Engineer: A phenylalanine on one of the target's helices lies against the nanobody's framework. The target is an NAD-dependent epimerase/dehydratase family protein from Actinomycetes.

Its sequence: MMDVLVIGGSRYFGKHVIEQLLAAGVRVTVVNRGSAAAPAGTTHLVADRDDEAALRAALGSRTFDAVLDQVCYTPRQADIAARVFDGRTGR

The starting nanobody, numbered sequentially rather than by an antibody scheme: DVQLVESGGGLVQPGGSLRLSCAYSGSTSNIVTIDWYRQAPGKERELVAGIFIFPGVSADSTNYADSVKGRFTISRDSAKNTVYLQMNSLKPEDTAVYYCNAKLLGRSGGGNYWGQGTQVTVSS

In silico complex, binder last:
């Protein structure tokens, strides 16, 4: 079973994407700011993706096969994700 | 890396049709979605339609913005690595630069790739 961390996208189009991943047999953990409920069948973590320390704290020692970033809009956001997920993907 | 190339834009009269193409190439096996966005002058880029192409689902799943439902159809030809946006019953408010976007699974936060855009102008 593939294990994916999804950043954002808990509403509208992004929610649909998560539901399709679940239907495809993917195990999904969602991280968002907590303003929207995570789709049924996911593990939900609450953190601001722009706050590197909060994101690390919410993730703890968790690892994943891959990350899907539905809300990466800036180079800074990409840099935060790259630092945070270094060493957390791949088995 | 993934490269995306849009084509098929142009000038069309109200009520007319166009088909946009988005050819994707490179490391394509990790693509989760291919989406069409559009941006009109002075407006923010908005999501128009998306298609879920991640392996393990037997039928492509699609989604549309309310403003285009019933008029636009997204589809793909996986043999040609191409996604299409069939745009029917075009209106002046559909005038925009249309962009193709791919979201990928990745090891450090996933990939997010954009094409160069293709202009669609709906005018008499």
């Amino acid at each position: 079973m593939m294990d994916v961390l999804v950043i954002g996208g808990s509403r509208y189009f992004g929610k649909h994407v998560i539901e399709q991943l679940l239907a495809a047999g993917v195990r999904v953990t969602v991280v968002n700011r907590g303003s929207a409920a995570a789709p049924a069948g996911t593990t939900h973590l609450v953190a601001d993706r722009d706050d590197e320390a909060a994101l690390r704290a919410a993730l703890g020692s968790r690892t994943f096969d891959a990350v899907l970033d539905q809300v990466c809009y800036t180079p800074r956001q990409a840099d935060i994700a790259a630092r945070v997920f270094d060493g957390r993907t791949g088995r | 890396d993934v490269q995306l190339v849009e084509s098929g834009g142009g000038l069309v009269q109200p009520g007319g049709s166009l088909r946009l193409s988005c050819a994707y190439s490179g490391s394509t096996s990790n693509i989760v979605t291919i989406d069409w966005y559009r941006q009109a002058p002075g407006k923010e880029r908005e999501l128009v339609a998306g298609i879920f192409i991640f392996p393990g689902v037997s039928a492509d799943s699609t989604n549309y913005a309310d403003s285009v439902k019933g008029r636009f159809t997204i589809s793909r030809d996986s043999a040609k690595n191409t996604v299409y946006l069939q745009m029917n019953s075009l209106k002046p408010e559909d005038t925009a630069v249309y962009y193709c976007n791919a979201k990928l699974l990745g090891r450090s936060g996933g990939g997010n790739y954009w094409g160069q855009g293709t202009q669609v102008t709906v005018s008499s």

Analyst: That is the target's F13. Every structure and binding outcome here is a computer prediction, not a measurement.

Engineer: One candidate combines G to L at position 56 in CDR2 with G to A at position 109 and G to Y at position 110 in CDR3. These glycines graze the target around A24, V67 and A81. How does its affinity compare with the starting design's?

Analyst: It is predicted to fall short. A109 meets the target's A81 and F85, and Y110 its A78, but the binder's S108 loses its hold on A82. No single mutation can be blamed.

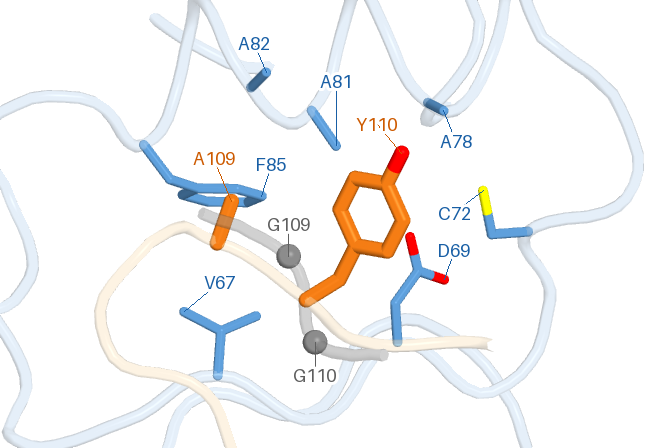
G to Y at position 110 and G to A at position 109 near the target's V67, A78, A81 and F85, with old side chains gray, new ones orange and target residues blue. Only one of the repeated predictions is pictured each time, with dashes for its possible hydrogen bonds; only those that persist from model to model count as bonds in the text.

Engineer: Is G to L at position 109 tolerated alone, where glycine brushes the target's V67 and A81?

Analyst: No, predicted affinity drops sharply. Leucine settles against the target's A82, while the binder's S108 loses its packing and backbone hydrogen bond there. The added bulk probably displaces the loop.

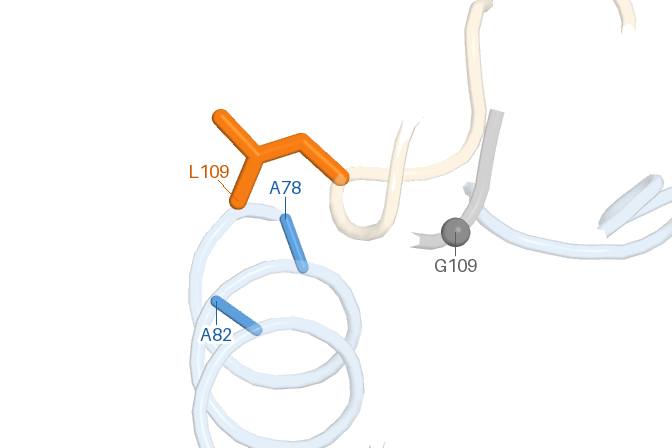
G to L at position 109 by the target's A78 and A82, with the old binder overlaid on the new pose.

Engineer: CDR1's V32 rests on the target's L68. Is V to M at position 32 beneficial?

Analyst: No, it is predicted to be highly detrimental. The complex has no reliable pose, so I can only suspect that methionine is too long.

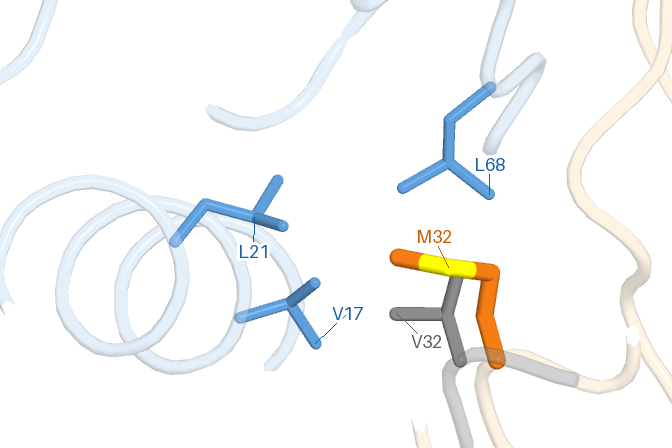
V to M at position 32, with the target's V17, L21 and L68.

Engineer: The binder's S108 touches the target's A82, and their backbones hydrogen-bond. Would you expect S to V at position 108 to help?

Analyst: No, it should hinder binding. Valine keeps the packing but loses the bond, perhaps because its branching constrains this version of the loop.

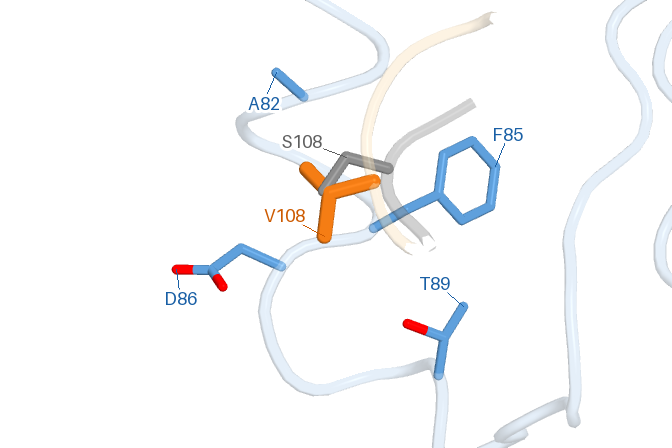
S to V at position 108, with the target's A82, F85, D86 and T89.

Engineer: Take K to Y at position 103, G to K at position 109 and G to L at position 110. The lysine lies against the target's Q70, and the glycines skim V67. Does this candidate hold on as well?

Analyst: No, its predicted hold is far weaker. No trustworthy pose emerges, so contacts cannot apportion the damage.

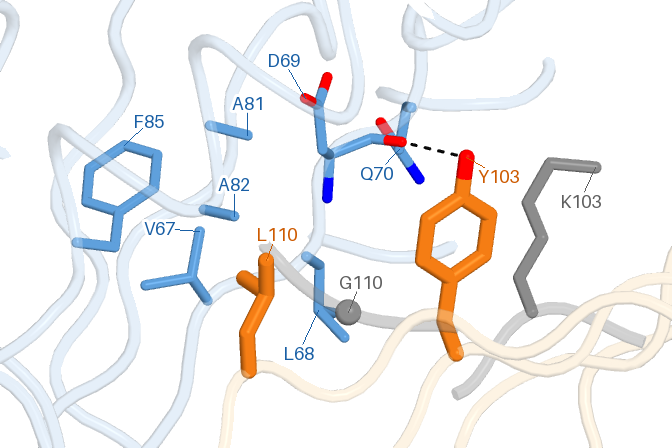
K to Y at position 103 and G to L at position 110, near the target's V67, Q70 and A81.

Engineer: What is the net effect of G to K at position 109 alone, replacing that light touch on the target's V67 and A81?

Analyst: A large predicted loss. Lysine finds no stable partner, and the binder's S108 stops packing against A82. With leucine also faring badly, the loop seems to need glycine's smallness or flexibility.

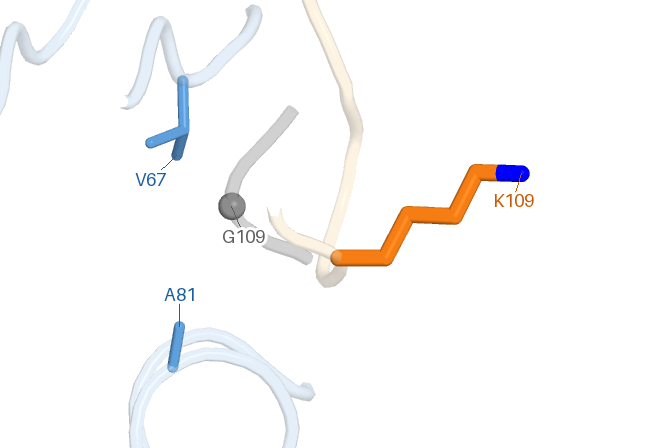
G to K at position 109, with the target's V67 and A81.

Engineer: CDR3's G106 hydrogen-bonds backbone to backbone with the target's V67, in a strand. How does G to S at position 106 compare?

Analyst: It outperforms the starting design in the predictions and becomes the current lead. The same bond persists, so contacts don't explain the gain. Serine may steady the backbone for strand pairing.

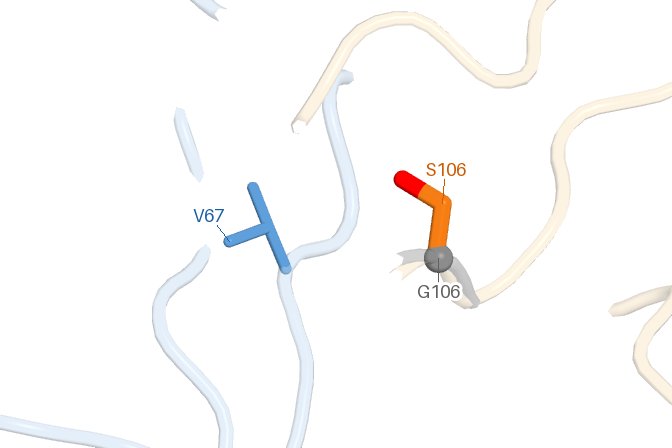
G to S at position 106, beside the target's V67.

Engineer: With S106 in place, is S to V at position 108 tolerated? The serine there still packs and bonds with the target's A82.

Analyst: Yes, predicted affinity is about unchanged. This time valine preserves both interactions, suggesting that its effect depends on the surrounding loop. The current lead keeps serine.

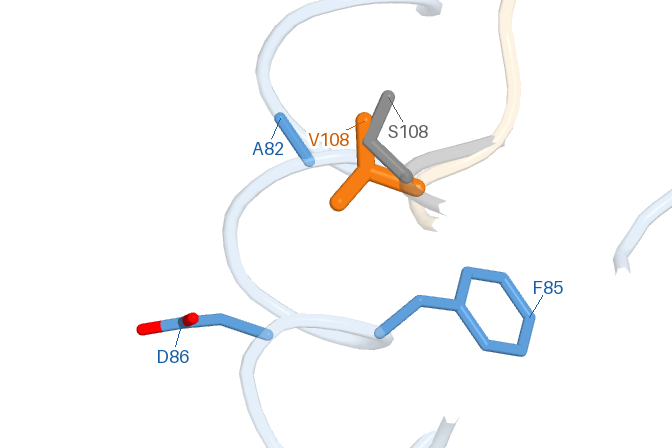
S to V at position 108, with the target's A82, F85 and D86.

Engineer: CDR2's G50 hardly reaches the target's F13. Is G to L at position 50 beneficial?

Analyst: Yes, the prediction improves, making this the current lead. Leucine contacts the target's F13 and V17, plausibly filling a hydrophobic gap along the helix. The binder's F54 also gains contact with the target's V26, and its N63 with H16.

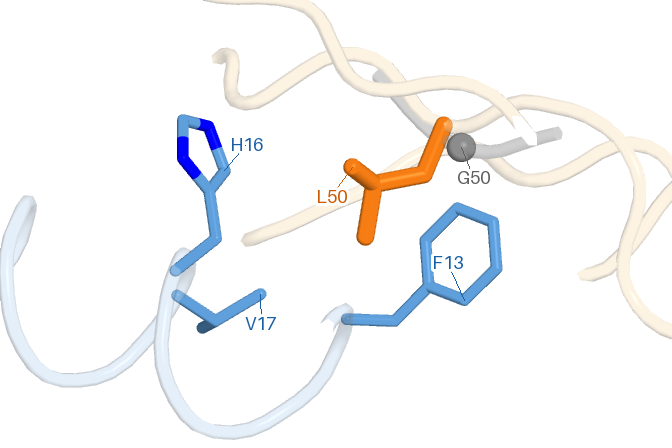
G to L at position 50, with the target's F13, H16 and V17.

Engineer: CDR2's V57 leans on the target's A24. Would you expect V to A at position 57 to help?

Analyst: No, predicted engagement seems unaffected, so valine stays. Alanine loses that contact, while the binder's S58 now touches and hydrogen-bonds to the target's Q20, possibly compensating.

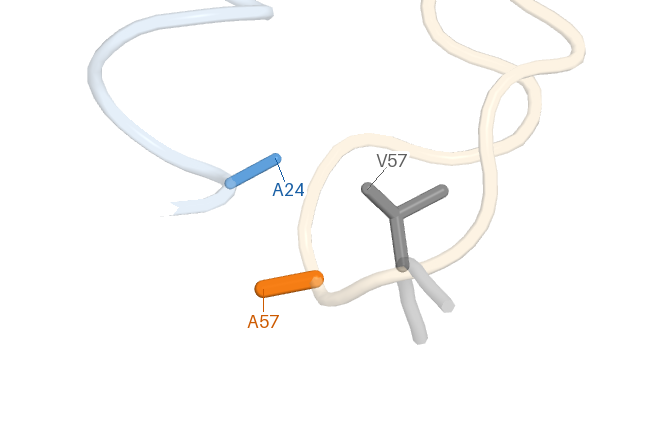
V to A at position 57, near the target's A24.

Engineer: With L to V at position 50, where leucine spans the target's F13 and V17, does the binder hold on as well?

Analyst: No, it is predicted to hold less well. Valine reaches only F13, and hydrogen bonds from the binder's Y64 and R107 to the target's Y12 and T89 disappear. Leucine's extra length appears to matter.

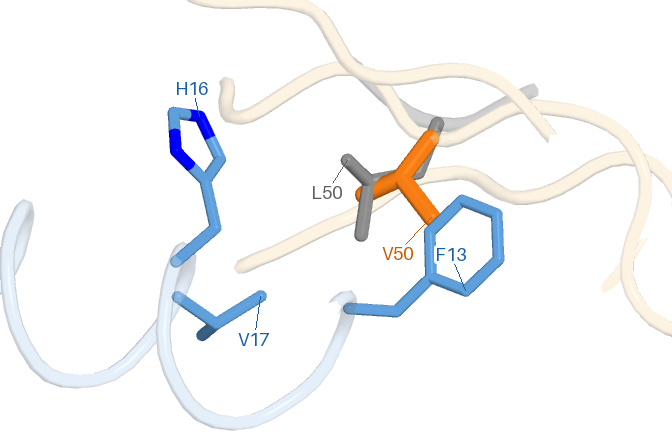
L to V at position 50, with the target's F13, H16 and V17.

Engineer: CDR3's L105 nestles among the target's M2, V4 and A66. What is the net effect of L to T at position 105?

Analyst: A large loss in predicted binding. Threonine only grazes the area, and the binder's R107 and S108 lose their hydrogen bonds to T89 and A82. A short, polar side chain probably cannot anchor the loop in this greasy patch.

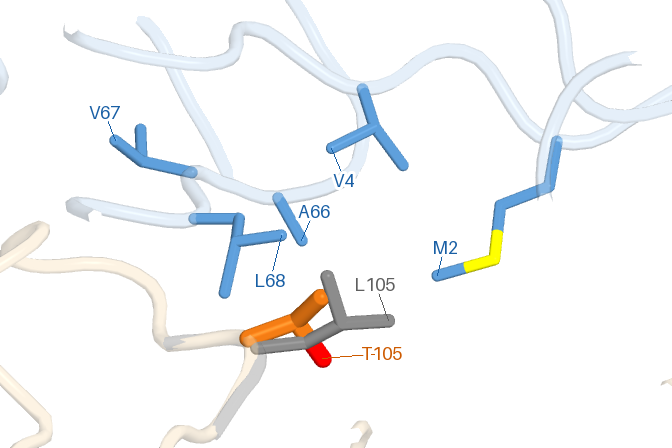
L to T at position 105, with the target's M2, V4, A66, V67 and L68.

Engineer: Consider P to R at position 55, V to A at position 57 and S to P at position 58. Of these CDR2 residues, only the valine steadily touches the target, at A24. How does this candidate compare?

Analyst: It is predicted to outperform the current lead, and replaces it. A57 just brushes A24, while R55 and P58 make no lasting contact, so contacts offer no explanation. The alanine alone was neutral, which points to the other mutations or the combination, perhaps through loop shape.

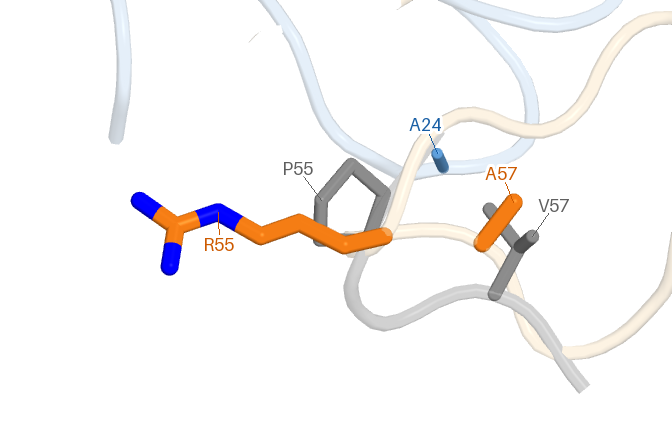
V to A at position 57 and P to R at position 55, with the target's A24.

Engineer: Is L to P at position 105 tolerated, at leucine's seat on the target's M2, V4 and A66?

Analyst: No, predicted affinity falls. Proline retains only M2, and the binder's S108 loses its bond to A82. Like threonine, it seems too short to fill the patch.

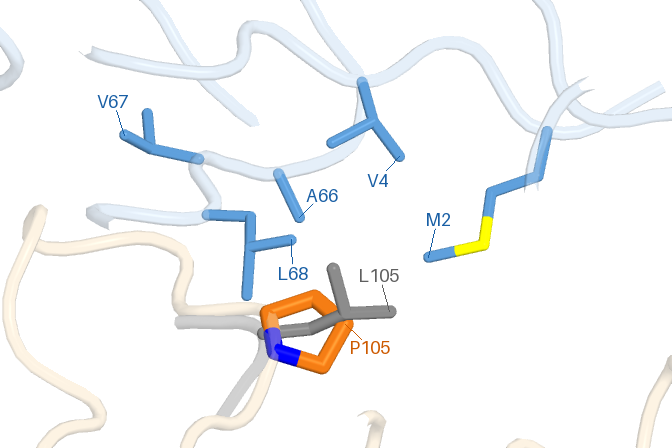
L to P at position 105, with the target's M2, V4, A66, V67 and L68.

Engineer: Is V to P at position 32 beneficial, where valine meets the target's L68?

Analyst: No, it is predicted to be detrimental. Proline still touches L68 and new contacts appear elsewhere, leaving the loss unexplained. Given methionine's result too, valine's particular shape may suit this spot.

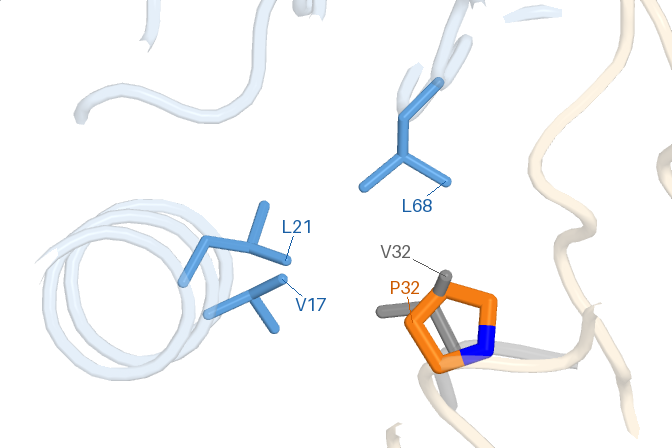
V to P at position 32, with the target's V17, L21 and L68.

Engineer: Take F to I at position 54, S to E at position 108 and N to P at position 112. The phenylalanine covers the target's L21, A24 and V26, while the serine and asparagine bond to the backbones of A82 and D69. Would you expect these to help?

Analyst: No, they should hinder binding severely. P112 lies along the target's C72 through P75, but I54 and E108 lose steady contact, and the binder's F52 leaves L21. The new packing apparently cannot compensate, though the individual effects are inseparable.

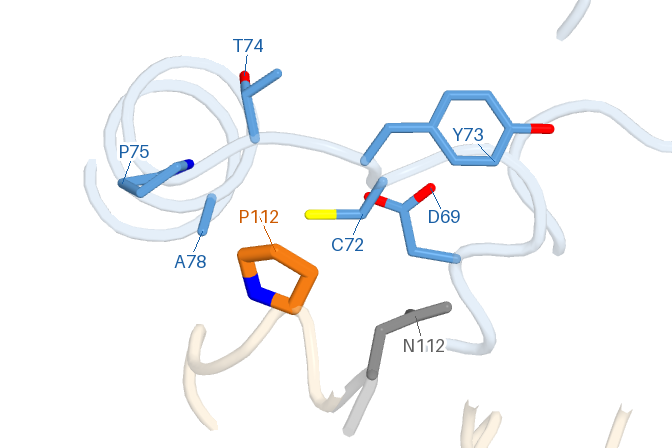
N to P at position 112, with the target's D69, C72, Y73, T74 and P75.

Engineer: CDR2's F52 sits on the target's V17, Q20 and L21. With F to N at position 52, does the binder hold on as well?

Analyst: No, its predicted hold weakens. Asparagine just skims V17 and Q20, and the binder's S108 loses its bond to A82. A small amide is probably a poor cover for this largely hydrophobic helix face.

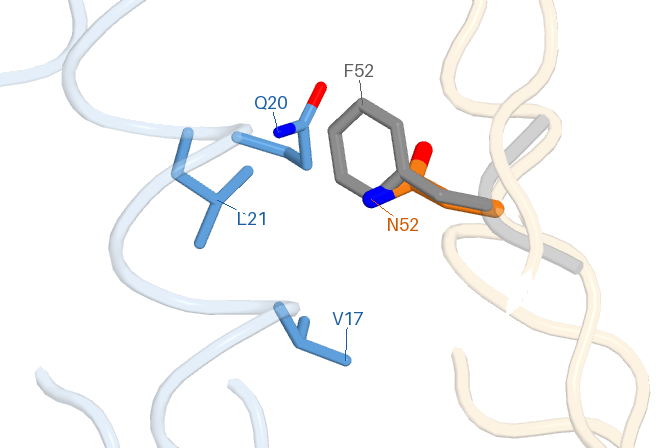
F to N at position 52, with the target's V17, Q20 and L21.

Engineer: Which design is best overall?

Analyst: The current lead, carrying L50, R55, A57, P58 and S106. It is predicted to bind far better than the start, with a confidently modelled interface.

Its sequence: DVQLVESGGGLVQPGGSLRLSCAYSGSTSNIVTIDWYRQAPGKERELVALIFIFRGAPADSTNYADSVKGRFTISRDSAKNTVYLQMNSLKPEDTAVYYCNAKLLSRSGGGNYWGQGTQVTVSS

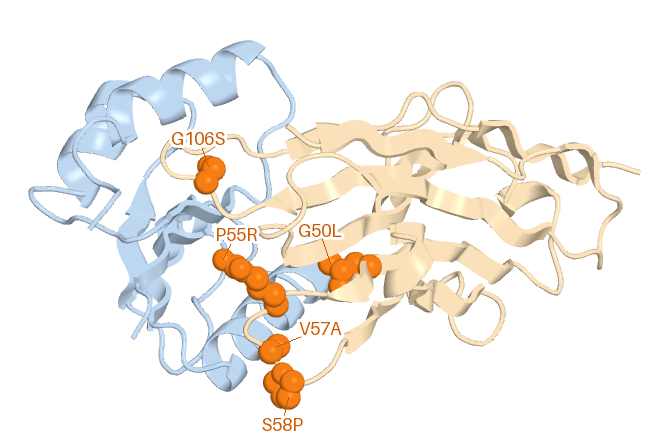
The final complex, with the target pale blue, the binder pale orange and side chains that differ from the start as orange spheres.

Engineer: What does this target want from a binder?

Analyst: The predictions favor hydrophobic cover for the target's helix from F13 to A24, supplied by the binder's L50, F52 and F54, with polar framework residues bonding to the target's Y12 and H16. They favor valine at position 32 against the target's L68, and leucine at position 105 against its M2, V4 and A66.

They also favor serine at position 106 and a CDR3 that keeps its hydrogen bonds to the target's V67, D69, A82 and T89. They disfavor shorter side chains at binder positions 50, 52 and 105, methionine or proline at position 32, and bulk in place of the binder's G109.